User: A lysine near the target's N-terminus, held by two hydrogen bonds from the antibody's backbone, marks this site on Lactobacillus large ribosomal subunit protein uL24.

Target: MFVKTGDKVKVIAGSEKGKEGTVLSVNVKENRVVVKGVNMIKKATKASASNANGGVVETEGSIHASNVKVIAKAESNKD

Starting Fv: VH: QITLKESGPTLVKPTQTLTLTCTFSGFSLTTEYTGVSWIRQPPGKALEWLASIEYDDDKRYNPSLKSRLTVTKDTSKNQVVLTMTNMDPVDTATYYCARQRVTTLNYWGQGTLVTVSS VL: DIQMTQSPSSLSTSVGDRVTITCRASQDVDKSLAWYQQKPGKAPKLLIYDASKLHSGVASRFSGSGSGTDFTFTISSLQPEDVATYFCQQSFQAPYTFGQGTKLEIK

Predicted complex (target, then binder):
Amino acid sequence: MFVKTGDKVKVIAGSEKGKEGTVLSVNVKENRVVVKGVNMIKKATKASASNANGGVVETEGSIHASNVKVIAKAESNKD
Amino acid sequence: QITLKESGPTLVKPTQTLTLTCTFSGFSLTTEYTGVSWIRQPPGKALEWLASIEYDDDKRYNPSLKSRLTVTKDTSKNQVVLTMTNMDPVDTATYYCARQRVTTLNYWGQGTLVTVSS
Amino acid sequence: DIQMTQSPSSLSTSVGDRVTITCRASQDVDKSLAWYQQKPGKAPKLLIYDASKLHSGVASRFSGSGSGTDFTFTISSLQPEDVATYFCQQSFQAPYTFGQGTKLEIK
């Protein structure tokens, strides 16, 4: 899998096509990535000792790695 | 040493098409994650990004001008060409090309002033 | 489009003073923010990229910080050759928009 955490990517297919963002996490087994600001979804959170009310939060859902192109590598982002 | 230079007409009449060539040295558009951007600046005003073309021929255009802009490259000649149709006096500006790394413009040409006037 | 707003629009200060310029993005641009210097009649010159990284050959008195929407550019001790217009640019998403600029003068 060519994409790694910290890379900047462009979405090249699907409903998010054209968006750009930094890779937050990678799931190598499923060939999926989480990209900041891409595929925003709402998740319900359960009430717990640390969050008595629960609620709904927006977070990035994963997208298939075949739908992104690396436009900058984290370690090669020098001049 | 990385250098870029813009060339083309300095005077264009309204409705005509502007063609500018960026000729560069010290880098190649075969290098991964490398591109060239075009930027303009009307006299005394803010900079405006126009378009970019990257090593893998990925192109981006400012949406406000997309219908008027075309960017192409000739990697063997170290050239990038910008074409802008239907020029108007409001398009009078200094036009720059710049080397792009990770969409950051790290080396700029000197710019060429293009005046659009009847 | 992501709007970039700089503050102040102009600034007049003395040699040796600390200069601070801010840039605010209309939406989160992560660390994809660059600072440029432009002297009259000259092309812009890159000073800072990725919000805080110094471009090769740039004097260490220049620095940048911030992430998300709020960014700061600093000259630790103003030198006479620093008289110029400074501007930020986001590189997070096309169109890669610039701030309107901050004109820096020595009084």

How should I read the comparisons?

Expert: Every structure and binding effect here is a computational prediction, not a measurement. Each round is compared with the baseline, the best design so far. Numbering is sequential along each chain. Binder residues carry VH or VL, and all others are the target's.

User: Is VL D28Q favourable or unfavourable for binding?

Expert: Unfavourable, as predicted, so the baseline stays. VL D28, in CDR-L1, forms a salt bridge with K36. Losing that charge pair may be the cost, but the variant has no reliable pose to confirm it.

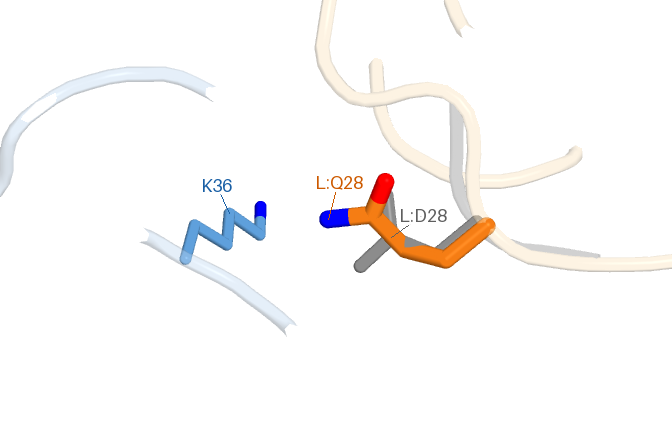
VL D28Q laid onto the earlier pose beside K36, with the old side chain gray, the new orange and target residues blue. In every panel, a dashed line is a polar contact in that particular model; the text counts only contacts that most of the models share.

User: Does binding survive VL S32Y intact?

Expert: Yes, and predicted binding improves greatly, making this the baseline. The CDR-L1 serine only grazes K8, whereas tyrosine packs against it, plausibly because a ring suits lysine's long hydrocarbon stem. VL Q93 and VL A94 also gain hydrogen bonds with E20.

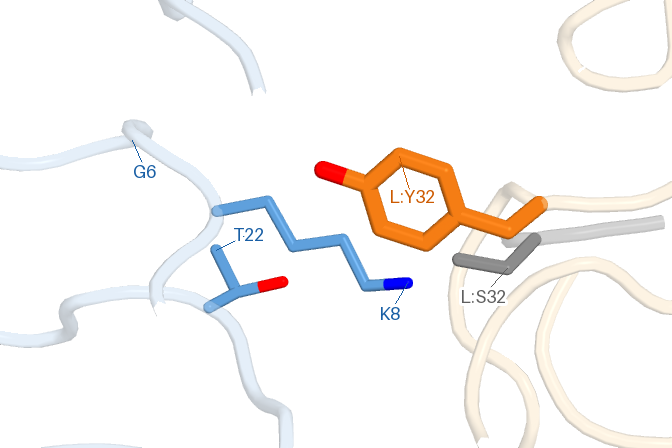
VL S32Y with G6, K8 and T22.

User: Any binding penalty from VL F92L?

Expert: None; it's a predicted bonus, and it is carried forward. In CDR-L3, leucine keeps the backbone hydrogen bond to K8 but gives up phenylalanine's packing on G21, and VL Q93 stops packing against E20. These losses don't explain the gain.

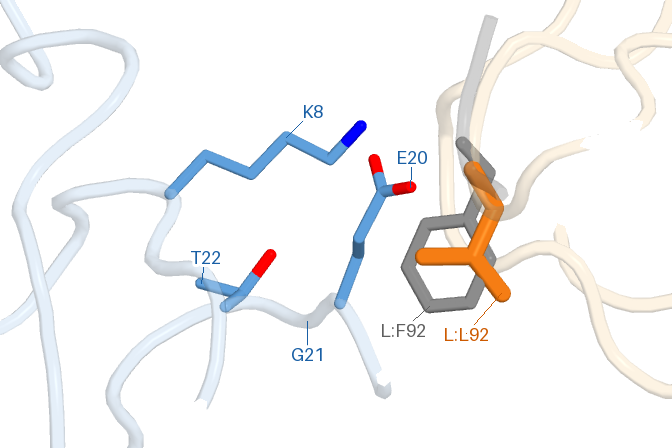
VL F92L with K8, E20, G21 and T22.

User: Does VL D30N bring stronger binding than the baseline?

Expert: No, modelled binding weakens sharply, so aspartate stays. It hydrogen-bonds to T22 and forms a salt bridge with K36 from CDR-L1, while asparagine merely rests against T22. Hydrogen bonds from VL Y32 to T22 and from VL Q93 to G18 and E20 also disappear. With size nearly unchanged, charge probably matters.

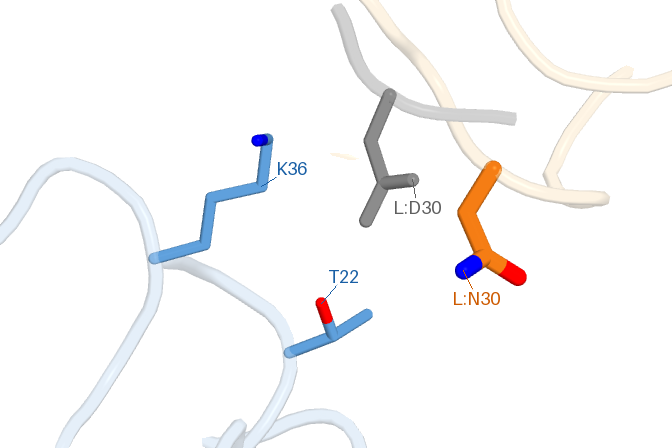
VL D30N with T22 and K36.

User: How would you categorise VL Y49E?

Expert: Strongly affinity-reducing in the predictions, and not kept. This framework tyrosine lies against N77 and hydrogen-bonds to its backbone. Glutamate may be a poor substitute for the ring, though the variant's pose is too uncertain to tell.

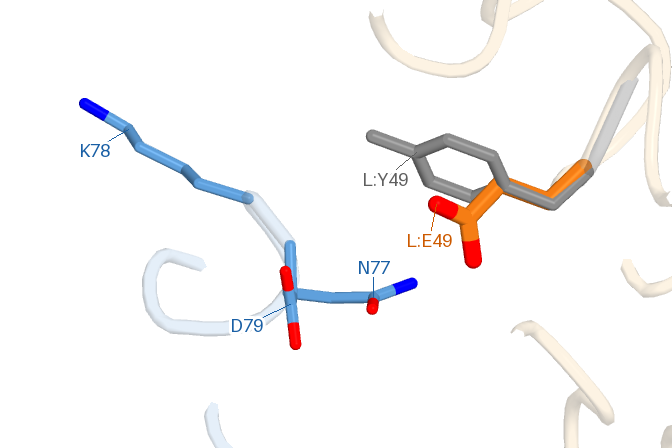
VL Y49E laid onto the earlier pose, with N77, K78 and D79.

User: Is VL L33V worth pursuing?

Expert: Not for binding, which is computed to be about unchanged, so leucine remains. Neither side chain at this CDR-L1 position makes lasting contact with the target.

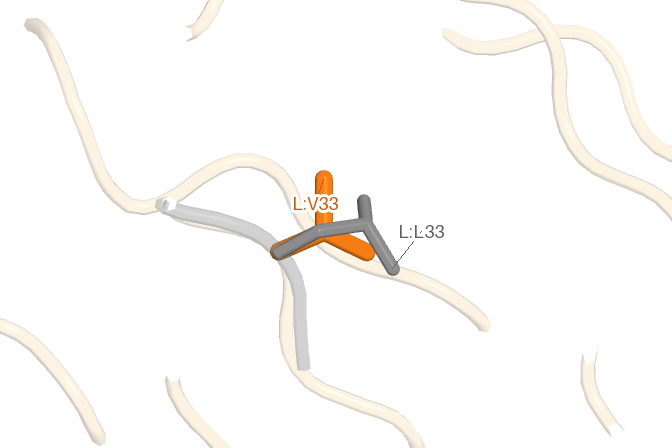
VL L33V, with no target residue near enough to draw.

User: Is VL Y32D favourable or unfavourable?

Expert: Very unfavourable for predicted binding, and the baseline holds. There, tyrosine packs against K8 and hydrogen-bonds to T22. Aspartate trades those contacts for salt bridges with K8 and K78. CDR-H3 gains contacts with N77 and K78, while VH Y33 loses K73. Even among lysines, new charge pairs apparently cannot replace the ring.

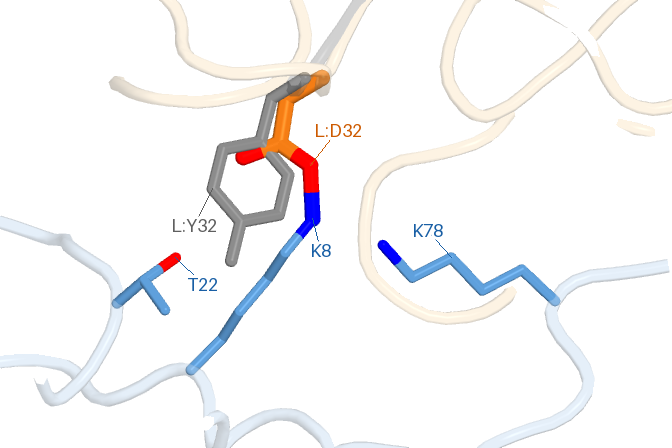
VL Y32D with K8, T22 and K78.

User: Does binding survive VL Q93F intact?

Expert: No, it is expected to weaken greatly, so glutamine stays. From CDR-L3 it hydrogen-bonds to the backbone of G18 and E20 and leans on K19. Phenylalanine's side chain cannot make those bonds, a likely cause, although no dependable pose emerges.

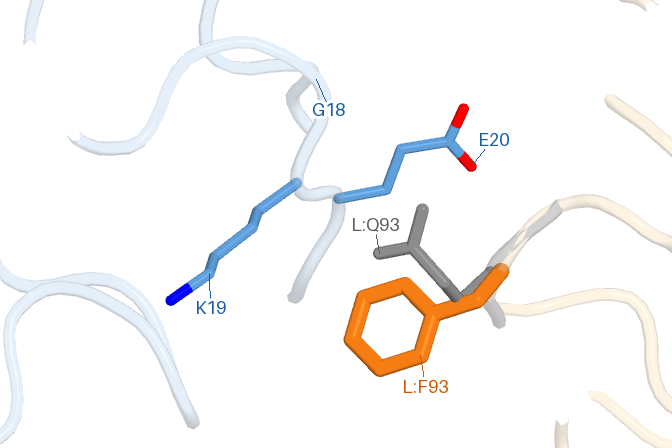
VL Q93F with G18, K19 and E20.

User: Any binding penalty from VL D30V?

Expert: Yes, a large predicted penalty, and the substitution is dropped. Valine touches K36 but offers neither the salt bridge nor the hydrogen bond to T22. As with asparagine, VL Q93 loses its bonds to G18 and E20, suggesting that aspartate helps seat the neighbouring loop too.

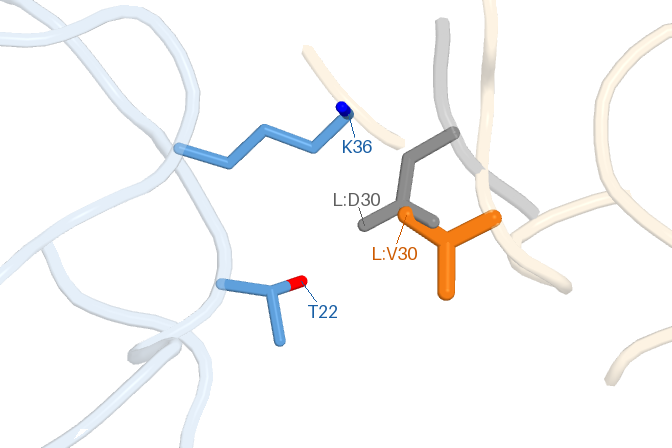
VL D30V with T22 and K36.

User: Does VL Y32M bind more strongly than the baseline?

Expert: No, computed binding is much weaker, and tyrosine is retained. Methionine packs against K8 and T22, and VL Q93 gains packing on E20, but the hydrogen bond to T22 is gone. Taken with serine and aspartate, this suggests that the position needs a broad ring with a polar tip.

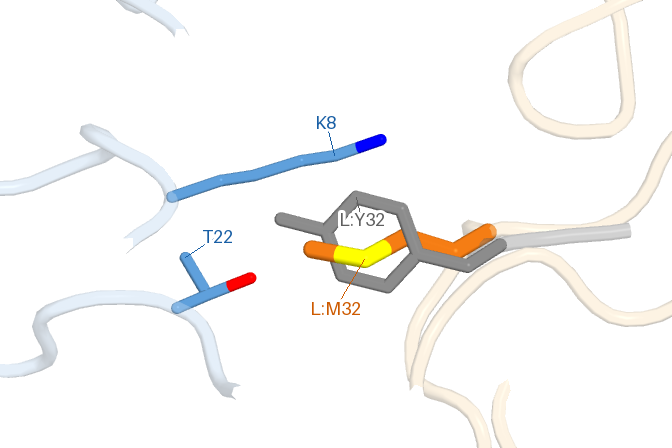
VL Y32M with K8 and T22.

User: Is VL S91D affinity-enhancing, affinity-reducing or neutral?

Expert: Strongly affinity-reducing, by prediction, so serine stays. This CDR-L3 residue binds K8 through its backbone, a bond that needs no acidic side chain. Aspartate's charge or bulk might disturb the loop, but without a trustworthy pose the cause remains open.

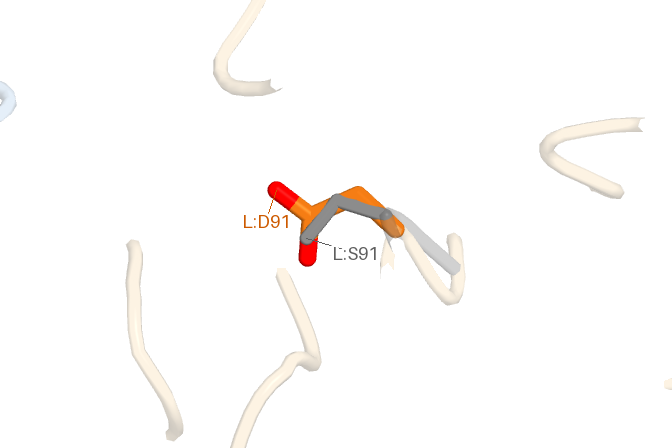
VL S91D, with no target residue near enough to draw.

User: Is VH V102A worth pursuing for binding?

Expert: Yes, it is predicted to bind better and becomes the baseline. In CDR-H3, valine packs against A72 and N77, and alanine against A72 and K78. VH R101 and VL Y49 also gain packing on K78, and VH N106 hydrogen-bonds to that lysine's backbone. The smaller side chain may let the target's tail settle closer.

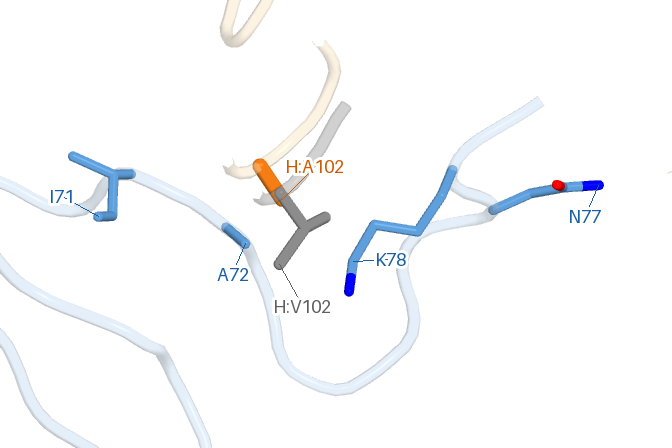
VH V102A with I71, A72, N77 and K78.

User: Is VH Y33V favourable or unfavourable?

Expert: Unfavourable for modelled binding, and not kept. The CDR-H1 tyrosine spans V70, I71 and K73, while valine reaches only I71, so it is probably too short for this surface. K78 also loses its hydrogen bond with VH N106 and its salt bridge with VL D50.

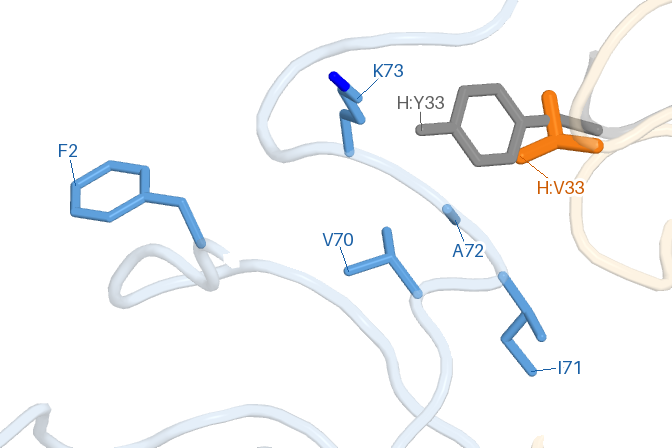
VH Y33V with V70, I71, A72 and K73.

User: Does binding survive VH R101Q intact?

Expert: Yes, predicted binding is about the same, and the baseline stays. The CDR-H3 arginine lies against K78, whereas glutamine makes no persistent contact. VH A102, VH N106 and VL Y49 lose contacts with K78 too, so those contacts alone seem unlikely to explain the gain from VH V102A.

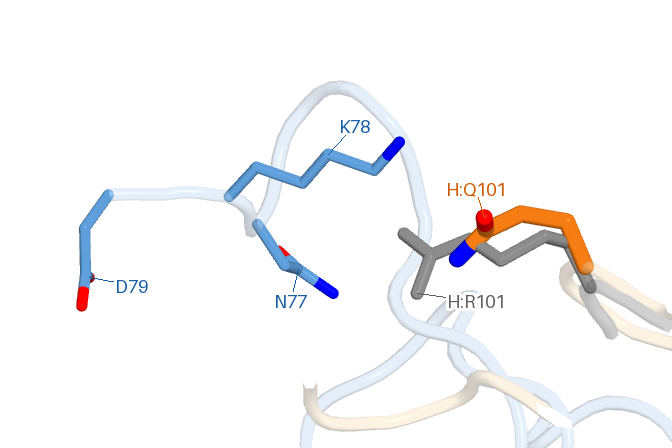
VH R101Q with N77, K78 and D79.

User: Any binding penalty from VH R101Y?

Expert: None predicted, and no bonus either, so arginine remains. Tyrosine extends the packing from K78 to N77 and D79 and hydrogen-bonds to the K78 backbone. VH R99 gains a salt bridge and VH N106 a hydrogen bond with D79, but the same three neighbouring contacts with K78 vanish. The tail seems to accept several arrangements.

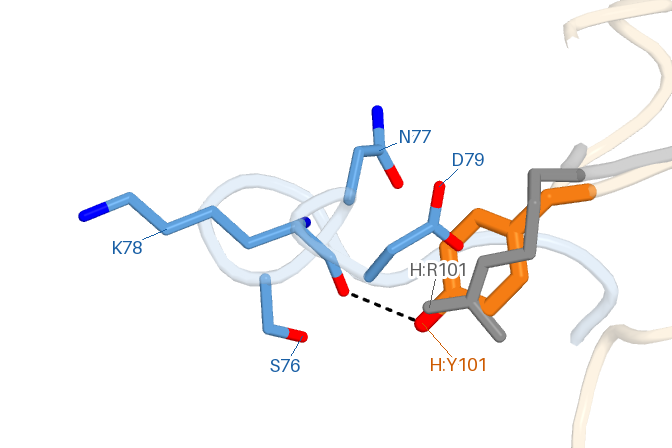
VH R101Y with S76, N77, K78 and D79.

User: Which design is best overall?

Expert: The one carrying VL S32Y + VL F92L + VH V102A. It is predicted to bind far better than the start, and its interface is modelled with confidence.

Its sequence: VH: QITLKESGPTLVKPTQTLTLTCTFSGFSLTTEYTGVSWIRQPPGKALEWLASIEYDDDKRYNPSLKSRLTVTKDTSKNQVVLTMTNMDPVDTATYYCARQRATTLNYWGQGTLVTVSS VL: DIQMTQSPSSLSTSVGDRVTITCRASQDVDKYLAWYQQKPGKAPKLLIYDASKLHSGVASRFSGSGSGTDFTFTISSLQPEDVATYFCQQSLQAPYTFGQGTKLEIK

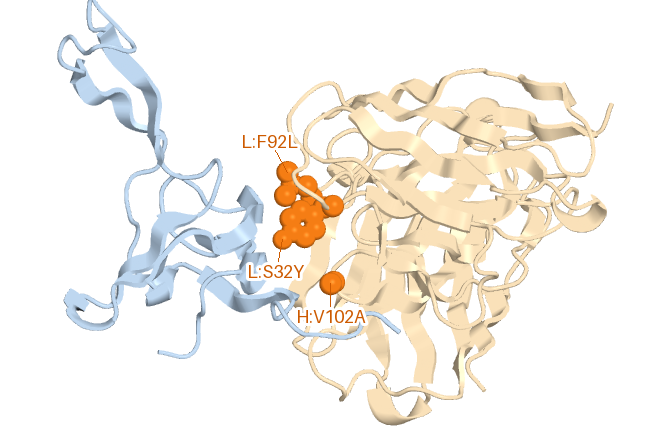
The whole final complex, target pale blue and binder pale orange, with side chains that differ from the start as orange spheres.

User: What does this target want from a binder?

Expert: The predictions favour tyrosine at VL 32, packed against K8 and hydrogen-bonded to T22, while the backbone at VL 91 and VL 92 holds that same lysine. Serine is preferred to aspartate at VL 91, and leucine to phenylalanine at VL 92. Aspartates suit VL 28 and VL 30, near K36 and T22, and glutamine at VL 93 suits the backbone of G18 and E20. VH E54, VH D56 and VH D58 pair with K69, the last also with K10, though no round tests them.

Toward the target's C-terminus, the predictions favour tyrosines at VH 33 and VL 49 and a small side chain at VH 102. VH 101 and VL 33 tolerate the substitutions tried. The changes to avoid, on these predictions, are neutralising the CDR-L1 aspartates, replacing the contacting tyrosines or VL Q93, and adding acids simply because the target is rich in lysine.